# Redesigning a Minibinder Against Shikimate Kinase

The target is bacterial shikimate kinase.

Target sequence: MRCKKVFLVGFMCSGKTTVGKSLAKTMGWNFVDVDQEVERSEGMTIEKIFSLKGEEYFRRREWQTLMEISKGEGIVISTGGGLGASPEAMEWMKERGLVVWLKVSFDTFLKRCGEDPKRPLLKRSTEEILRLFEDRSKVYSTAHLTLEGEKDCEVLVKDIMEACNGY

Starting binder sequence: MSELEKLLEELKEAYKEIEELLKELEGDDTEEAKYYKARLEYIKRMIEFLIEDIGEFSPEDLQDFLNVFRWGIGQAKEYLEKKRAQ

Co-folded model of the target and the binder:
Amino acid sequence: MRCKKVFLVGFMCSGKTTVGKSLAKTMGWNFVDVDQEVERSEGMTIEKIFSLKGEEYFRRREWQTLMEISKGEGIVISTGGGLGASPEAMEWMKERGLVVWLKVSFDTFLKRCGEDPKRPLLKRSTEEILRLFEDRSKVYSTAHLTLEGEKDCEVLVKDIMEACNGY
Amino acid sequence: MSELEKLLEELKEAYKEIEELLKELEGDDTEEAKYYKARLEYIKRMIEFLIEDIGEFSPEDLQDFLNVFRWGIGQAKEYLEKKRAQ
């Protein structure tokens, strides 16, 4: 493989974890989700981190965790929707591996996640969520590769592997 | 001056530059200005984080952050230059 790392970006519920795990398994690589790693290292959920330590603390942990896991090679990294939507984090990742946007429509997002009470974002109005979705998509669109996240996981994995080989 | 002390000074210089740019963006209510204000505020908060925990980062990591932050600052400066030319 010409690329040594794959970063997956995209709005919540775009399939980053499912595709990332399947891609890593197919390539014989490791898979890490940044937000899951923050939860593991903190010993608490993201919701509790926000409540007890604040959003700024969580964003610092996201960055620190991204940097730590990016020192390895042969890894697929799923980023949180906020971290991957920072222009600076996007540029940082693009210098270190293949960045892939798993793009889904707003309707697909609603169908997959519209009723999940565990996601802090979903406590906002639909209008606020749509604005956030649109704003974040502006940054995600600067990724190296954009794929339609509604496609079958096997197709997405194949497309990412082809891009990684041509990297 | 040590490599770490040099990088700390560069972070502080970037911080001051951001404060100046944010001041220049005051009163510009366009959507493009709001975009650069938000990016500069983000970089400013990240610099505060790096300075607070500076011992947690290698000089190489700090240089990488400086590079992407200066890229972001530069884009805000380009916006302001284009606006002044109008």
């Amino acid at each position: 493989m010409r690329c040594k790392k794959v970063f997956l970006v995209g709005f919540m519920c775009s399939g980053k974890t499912t595709v990332g795990k399947s891609l890593a398994k197919t390539m014989g690589w490791n898979f890490v989700d940044v937000d899951q790693e923050v939860e593991r290292s903190e010993g608490m959920t993201i919701e509790k981190i926000f409540s007890l330590k604040g959003e700024e603390y969580f964003r610092r942990r996201e960055w620190q965790t991204l940097m730590e896991i990016s020192k390895g090679e042969g890894i697929v990294i799923s980023t949180g929707g906020g971290l991957g939507a920072s222009p600076e984090a996007m540029e940082w990742m693009k210098e270190r591996g293949l960045v892939v946007w798993l793009k889904v429509s707003f309707d697909t997002f609603l169908k997959r996640c519209g009723e999940d009470p565990k996601r802090p974002l979903l406590k906002r109005s639909t209008e606020e969520i749509l604005r956030l979705f649109e704003d974040r998509s502006k940054v995600y669109s600067t990724a190296h590769l954009t794929l339609e996240g509604e496609k079958d996981c096997e197709v997405l994995v194949k497309d990412i592997m082809e891009a990684c080989n041509g990297y | 001056m040590s490599e770490l002390e040099k990088l700390l000074e560069e972070l502080k210089e970037a911080y001051k530059e951001i404060e100046e740019l944010l001041k220049e963006l005051e009163g510009d209510d366009t959507e493009e200005a709001k975009y650069y204000k938000a990016r500069l505020e983000y970089i400013k908060r990240m610099i505060e984080f790096l300075i607070e925990d500076i011992g947690e980062f290698s000089p190489e990591d700090l240089q990488d952050f400086l590079n992407v932050f200066r890229w972001g600052i530069g884009q805000a400066k380009e916006y302001l230059e284009k606006k002044r030319a109008q």

The structures and the effects of every substitution described here were computed, not measured in the laboratory.

## 1. Substitutions at Glu56 and Val68

The first candidate carried tyrosine in place of Glu56 and tryptophan in place of Val68. It was predicted to bind the target far worse, so the starting sequence remained the parent. In the parent sequence, binder Glu56, on helix 2, made only slight contact with target Gln64, while binder Val68, on helix 3, packed against target Trp92. The model could not place the candidate reliably, so there are no new contacts to read. Tryptophan is much larger than valine, and may simply not have fitted at position 68.

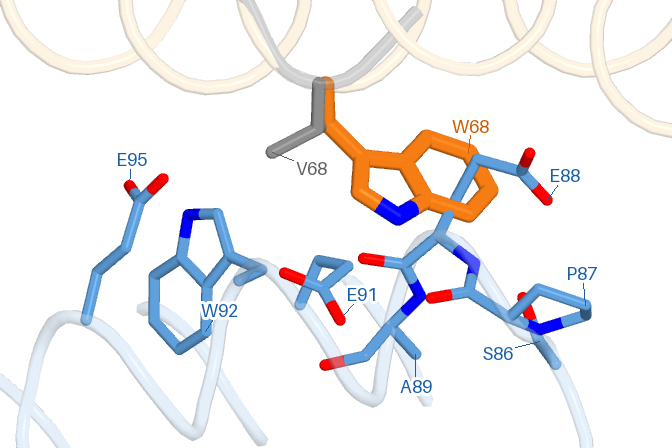
Tryptophan in place of binder Val68, with the old side chain in gray, the new one in orange and target residues including Pro87, Glu88, Glu91 and Trp92 in blue. Only one of the repeated predictions is pictured each time, with dashes for its possible hydrogen bonds; a bond that most other predictions lack is treated as absent in the text.

## 2. Substitutions at Ile43, Phe49 and Asp64

This candidate combined glutamate in place of Ile43, leucine in place of Phe49 and asparagine in place of Asp64. With all three applied, binding to the target was presumably much reduced, and the parent sequence stood. On helix 2 of the parent, Ile43 had packed against target Glu88 and Phe49 against target Arg60; on helix 3, Asp64 had formed a salt bridge with target Arg96. No dependable pose emerged for the candidate. One plausible contributor is Glu43, which would bring a negative charge towards the target's own Glu88.

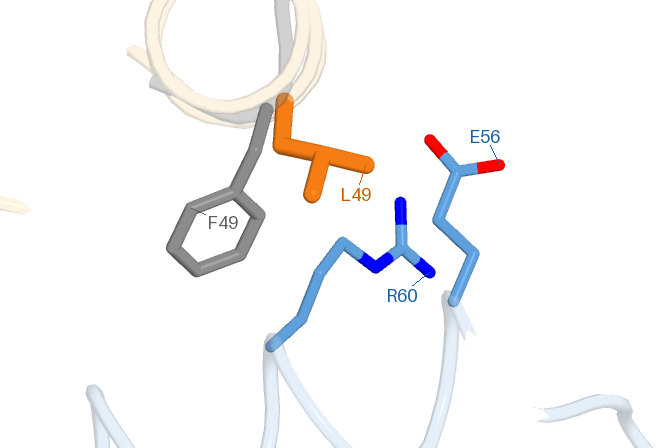
Leucine in place of binder Phe49, laid onto the earlier pose, with target Glu56 and Arg60.

## 3. Substitutions at Arg39 and Asp64

Here asparagine was introduced in place of Arg39 and proline in place of Asp64. The interaction between the target and this candidate was predicted to suffer badly, and the parent sequence was kept. Arg39, on helix 2, had packed against target Pro87 and paired with target Glu88 in a salt bridge; Asp64 had its salt bridge with target Arg96. Neither replacement could be followed in a trustworthy model. Proline tends to disrupt helices, and position 64 lies within helix 3, which may account for part of the loss.

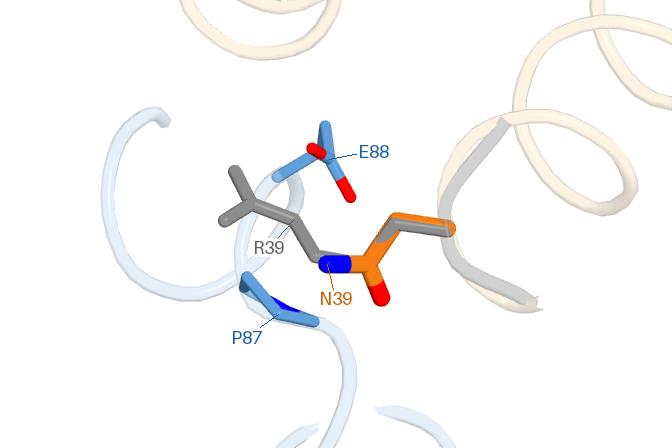
Asparagine in place of binder Arg39, laid onto the earlier pose, beside target Pro87 and Glu88.

## 4. Substitutions at Tyr35, Arg39 and Phe69

The next candidate had isoleucine in place of Tyr35, leucine in place of Arg39 and isoleucine in place of Phe69. Relative to the parent sequence, binding was predicted to deteriorate severely, and none of the three was carried forward. Tyr35 (helix 2) and Phe69 (helix 3) had made only marginal contact, with target Pro87 and Glu88 respectively. Arg39 had done more, packing on Pro87 and bridging to Glu88. The new pose was too uncertain to interpret, but leucine has no charge with which to replace that salt bridge, a likely part of the problem.

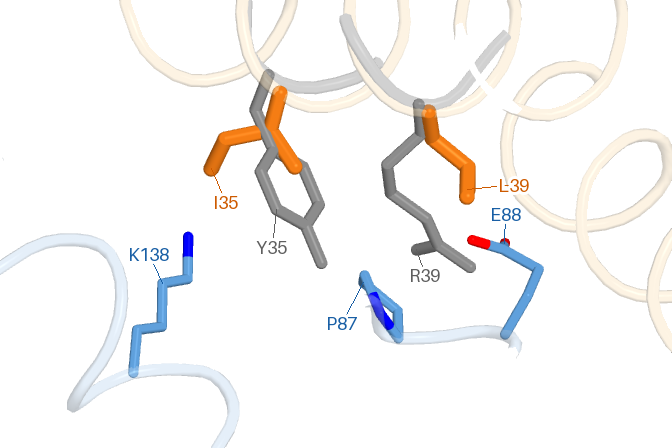
Leucine in place of binder Arg39 and isoleucine in place of binder Tyr35, laid onto the earlier pose, with target Pro87, Glu88 and Lys138.

## 5. Substitutions at Met46, Phe57 and Val68

This candidate placed aspartate at Met46, glutamate at Phe57 and isoleucine at Val68. Together they were expected to make the binder hold the target far less well, and the parent sequence was retained. Met46, on helix 2, had packed against target Trp63, and Val68 against target Trp92; Phe57, in the loop after helix 2, had no steady target contact. The modelled complex was again unreliable. Exchanging nonpolar methionine for a charged aspartate beside an aromatic tryptophan is a reasonable suspect, though the trial cannot separate it from the other two substitutions.

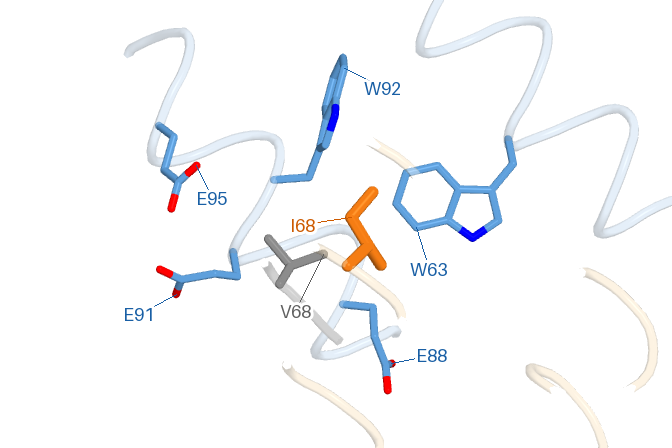
Isoleucine in place of binder Val68, with target Trp63, Glu88, Glu91, Trp92 and Glu95.

## 6. Substitutions at Arg39, Arg45 and Glu56

Three helix 2 residues changed at once: methionine in place of Arg39, methionine in place of Arg45 and phenylalanine in place of Glu56. Binding after these substitutions was predicted to be far weaker, and the parent sequence was unchanged. Arg45 had only brushed target Glu56, and the binder's own Glu56 only target Gln64, whereas Arg39 had held both Pro87 and Glu88 of the target. No usable pose was obtained. As with leucine before it, methionine at position 39 cannot supply the positive charge facing Glu88, which probably contributed.

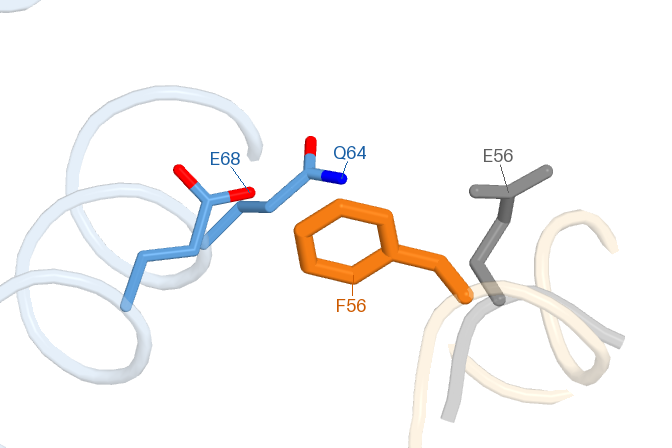
Phenylalanine in place of binder Glu56, laid onto the earlier pose, with target Gln64 and Glu68.

## 7. Substitutions at Phe49 and Phe57

This candidate had serine in place of Phe49 and isoleucine in place of Phe57. It was predicted to bind the target far better, and became the new parent sequence. Ser49 itself made only light contact with target Glu56, Tyr57 and Arg60, giving up the packing of Phe49 on Arg60. Ile57, however, now packed on Arg60, as did binder Leu50, while Met46 packed on target Arg59 and Tyr35 on target Pro87. There were costs: Asp61 lost its contacts with target Met67 and Lys71, and Asp64 its salt bridge with Arg96. The smaller serine may have left room for its neighbours to settle closer, but the two substitutions were not tested apart.

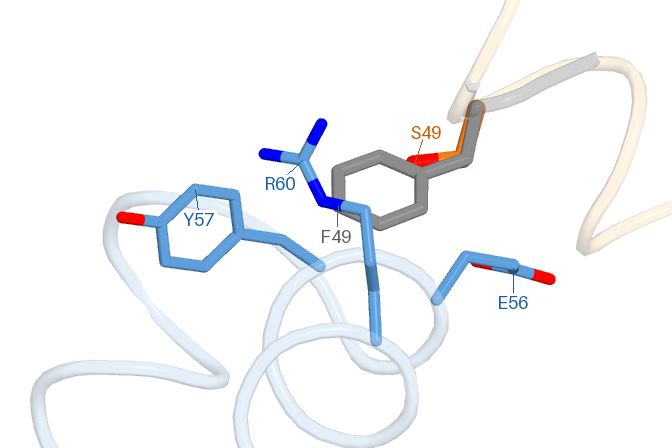
Serine in place of binder Phe49, with the old binder laid onto the new pose, near target Glu56, Tyr57 and Arg60.

## 8. Substitutions at Arg45 and Glu48

Glycine in place of Arg45 was paired with lysine in place of Glu48, both on helix 2. With these applied, binding to the target was presumably enhanced, and the candidate was carried forward as the parent sequence. In the previous pose Arg45 had formed a salt bridge with target Glu56, while Glu48 had no steady contact. Gly45 gave up that bridge, and Lys48 made one with the same glutamate. Binder Tyr42 also gained packing on target Ser86, and Ser49 on target Arg60. A positive charge at position 48 suits the acidic Glu56, which plausibly helped offset the loss of Arg45.

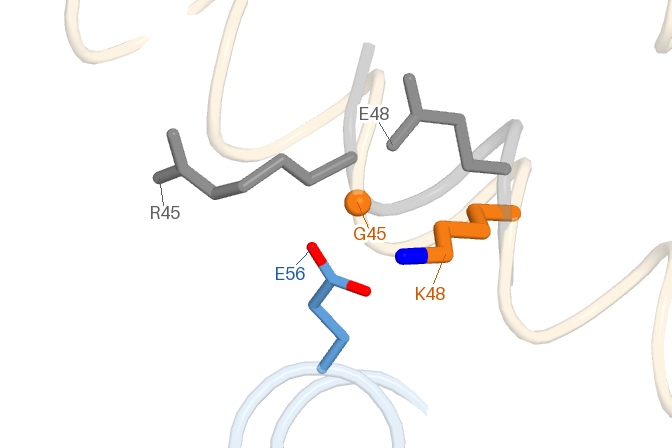
Glycine in place of binder Arg45 and lysine in place of binder Glu48, around target Glu56.

## 9. Substitutions at Tyr42 and Ser49

On helix 2, lysine replaced Tyr42 and glutamate replaced Ser49. The interaction between the target and this candidate was predicted to suffer heavily, leaving the parent sequence in place. Tyr42 had packed on target Arg59 and Ser86 and hydrogen-bonded to target Trp63; Ser49 had packed on and hydrogen-bonded to target Arg60. The candidate's pose could not be trusted. Lysine lacks tyrosine's aromatic ring, a likely loss at position 42. Charge alone would not have predicted trouble from Glu49 near an arginine, so its part remains unclear.

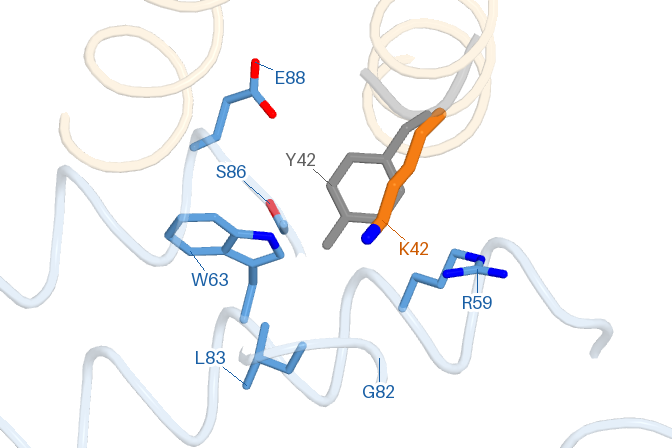
Lysine in place of binder Tyr42, laid onto the earlier pose, with target Arg59, Trp63, Gly82, Leu83, Ser86 and Glu88.

## 10. Substitutions at Arg39, Leu50 and Ile57

This candidate carried tryptophan in place of Arg39, glutamate in place of Leu50 and valine in place of Ile57. Relative to the parent sequence, binding was predicted to deteriorate sharply, and the substitutions were dropped. Leu50, on helix 2, and Ile57, in the loop, had both packed against target Arg60, while Arg39 had kept its hold on target Pro87 and Glu88. The model offered no firm replacement contacts. Tryptophan is large and can pack, but it carries no charge to answer Glu88, which may explain some of the damage.

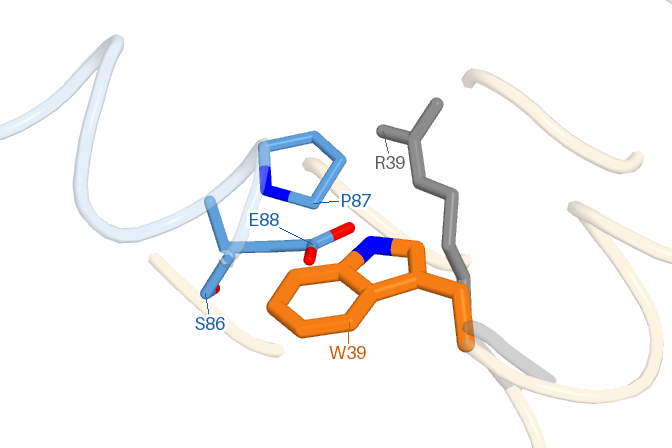
Tryptophan in place of binder Arg39, laid onto the earlier pose, with target Ser86, Pro87 and Glu88.

## 11. Substitutions at Ile43, Glu60 and Asp64

Glutamate in place of Ile43 was combined with glutamine in place of Glu60 and serine in place of Asp64. These substitutions were expected to make the binder grip the target much less well, and the parent sequence stayed. This time the contacts could be read. Glu43 still packed on target Glu88, but with two negative charges close together, a probable source of strain. On helix 3, Gln60 lost the salt bridge that Glu60 had made with target Lys71, while Ser64 kept the packing of Asp64 on target Met67. Elsewhere, Ser49 no longer packed on Arg60, nor Val68 on Trp92.

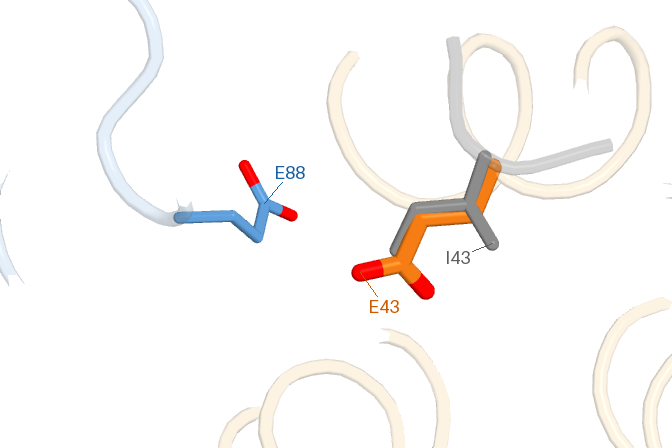
Glutamate in place of binder Ile43, beside target Glu88.

## 12. Substitutions at Ile43, Leu50 and Gly72

Phenylalanine replaced Ile43, lysine replaced Leu50 and leucine replaced Gly72. Binding after this combination was predicted to be far weaker, and the parent sequence was not updated. Ile43 had packed on target Glu88 and Leu50 on target Arg60; Gly72, on helix 3, had only grazed Glu88. No reliable pose was available to show what became of them. Leucine is much bulkier than glycine, so crowding at position 72 is one possibility, but the three effects cannot be untangled.

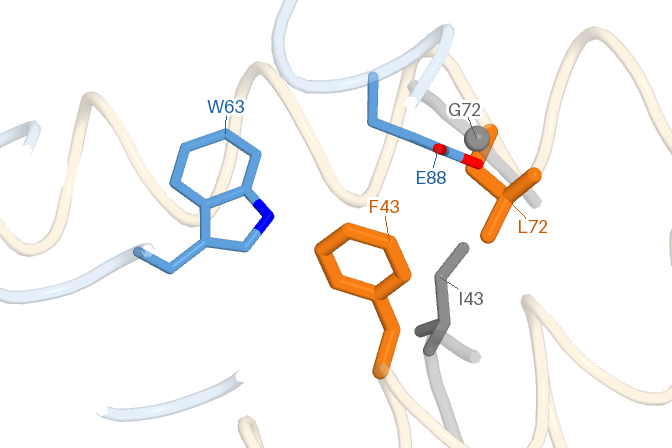
Phenylalanine in place of binder Ile43 and leucine in place of binder Gly72, with target Trp63 and Glu88.

## 13. Substitutions at Tyr42, Ile43 and Ser49

This helix 2 candidate had methionine in place of Tyr42, asparagine in place of Ile43 and tryptophan in place of Ser49. It was predicted to bind the target far worse, and was set aside. Met42 kept the packing on target Arg59 but lost Ser86 and the hydrogen bond to Trp63. Asn43 still packed on target Glu88 and added a hydrogen bond to it, and Trp49 reached target Arg60, Gln64 and Met67. The whole binder shifted, however, and Tyr35, Leu50 and Asp53 lost their packing on the target, even as Asp64 regained its bridge to Arg96. The bulk of Trp49 may have forced that shift.

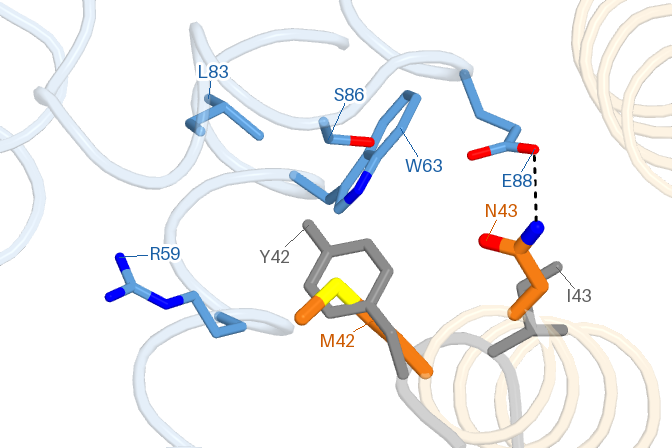
Methionine in place of binder Tyr42 and asparagine in place of binder Ile43, with target Arg59, Trp63, Leu83, Ser86 and Glu88.

## 14. Substitutions at Lys16, Asp61 and Asp64

Arginine in place of Lys16 was joined by isoleucine in place of Asp61 and glutamate in place of Asp64. With these applied, binding to the target was presumably improved, and the candidate became the parent sequence. Position 16, on helix 1, had no steady target contact before or after. On helix 3, Ile61 exchanged a salt bridge with target Lys71 for packing on target Met67 and Glu68. Glu64 kept the packing on Met67 and added a hydrogen bond to target Trp92 and a salt bridge with target Arg96. Glutamate is longer than aspartate and equally acidic, which may have helped it reach that arginine.

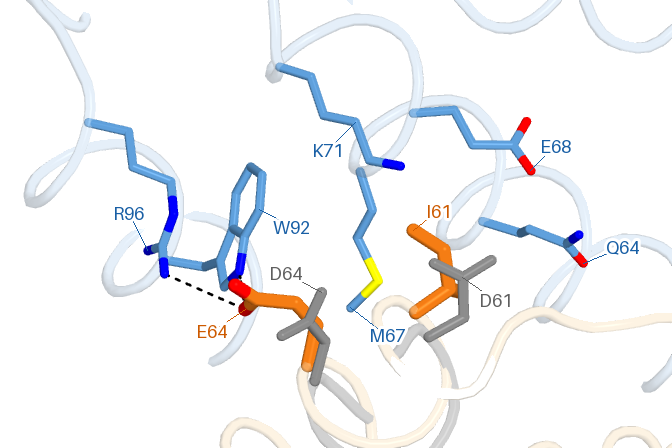
Isoleucine in place of binder Asp61 and glutamate in place of binder Asp64, with target Gln64, Met67, Glu68, Lys71, Trp92 and Arg96.

## 15. Substitutions at Met46 and Glu60

Glutamate replaced Met46 and alanine replaced Glu60. The interaction between the target and this candidate was predicted to suffer greatly, and the parent sequence held. Met46 had packed on target Arg59, Arg60 and Trp63; Glu46 only skimmed all three. Ala60 could not form the salt bridge with target Lys71. Ile57 gained packing on Arg60, but Tyr42, Ser49 and Phe65 each lost a packing contact. A charged side chain is probably a poor substitute for methionine against Trp63, even with arginines nearby.

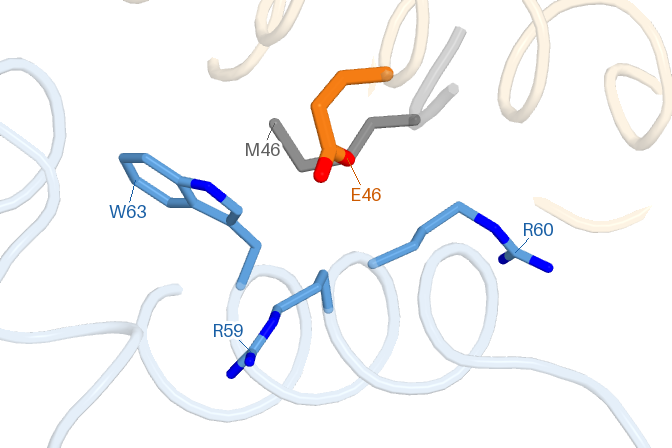
Glutamate in place of binder Met46, with target Arg59, Arg60 and Trp63.

## 16. Substitutions at Ile43, Met46 and Glu64

This candidate contained valine in place of Ile43, serine in place of Met46 and glutamine in place of Glu64. Relative to the parent sequence, binding was predicted to deteriorate markedly, and nothing was carried forward. Val43 had only a faint contact with target Glu88, and Ser46 had no steady contact at all. Gln64 preserved the packing on target Met67 and the hydrogen bond to Trp92, but not the salt bridge with Arg96, as expected of a neutral side chain. Tyr42 also lost its packing on Ser86.

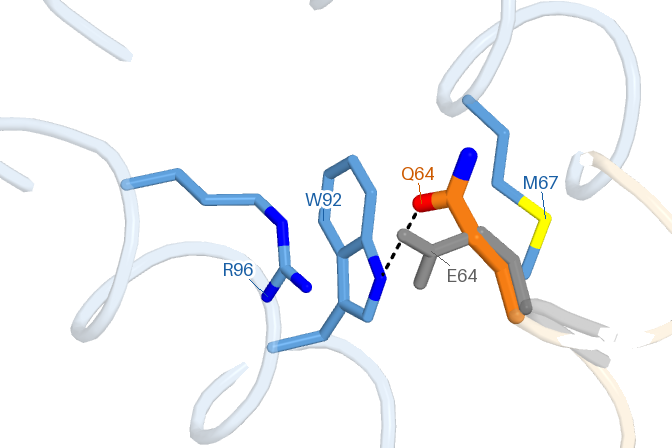
Glutamine in place of binder Glu64, with target Met67, Trp92 and Arg96.

## 17. Substitutions at Tyr42 and Trp71

Arginine replaced Tyr42 and isoleucine replaced Trp71. Together they were expected to make the binder hold the target less well, a plain loss rather than a drastic one, and the parent sequence remained. Arg42 formed a salt bridge with target Glu88 but gave up the contacts of Tyr42 with Arg59, Ser86 and Trp63. On helix 3, Trp71 had packed on target Pro87, Glu88 and Glu91; Ile71 merely touched Glu91, though Gln75 gained a hydrogen bond to that residue. Losing two aromatic side chains probably outweighed the new polar contacts.

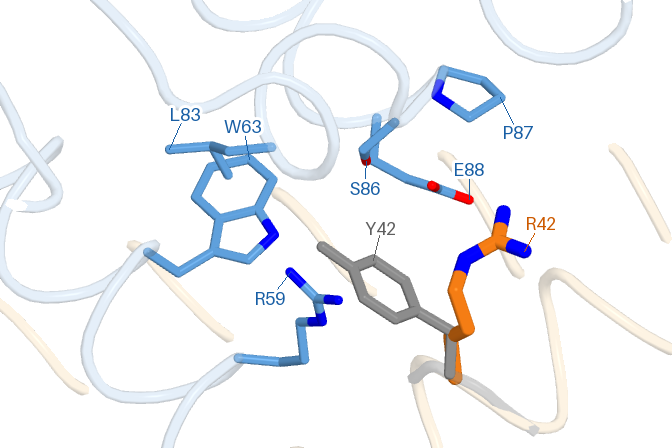
Arginine in place of binder Tyr42, with target Arg59, Trp63, Leu83, Ser86, Pro87 and Glu88.

## The best design

The best candidate overall was the one from the fourteenth trial, predicted to bind far more strongly than the starting design.

Best binder sequence: MSELEKLLEELKEAYREIEELLKELEGDDTEEAKYYKARLEYIKGMIKSLIEDIGEISPEILQEFLNVFRWGIGQAKEYLEKKRAQ

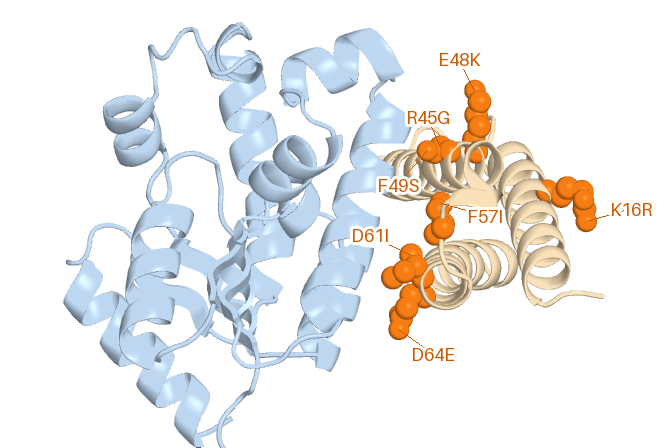
The whole final complex, with the target in pale blue, the binder in pale orange and the side chains that differ from the start as orange spheres.

## What this target wants from a binder

The predictions favor two binder helices with a nonpolar and aromatic core framed by well-matched charges. On helix 2, position 39 favors arginine, facing target Pro87 and Glu88; four uncharged replacements all accompanied large losses. Position 42 favors tyrosine, position 43 isoleucine, and position 46 methionine against Trp63. On helix 3, Val68 and Trp71 are best left alone, since larger residues at 68 and a smaller one at 71 came with losses.

Charge should be placed to oppose the target's own. Lysine at 48 suits Glu56, glutamate at 60 suits Lys71, and glutamate at 64 suits Arg96. Acidic residues at 43, near Glu88, are best avoided. Around Arg60, the predictions favor a small serine at 49, leucine at 50 and isoleucine at 57, although a simple charge argument does not explain why glutamate did poorly at 49 and 50.

Nearly all of these substitutions were tested in combination, so each preference is a lead rather than an isolated effect. Single substitutions, and above all a laboratory binding measurement, would be needed to confirm them.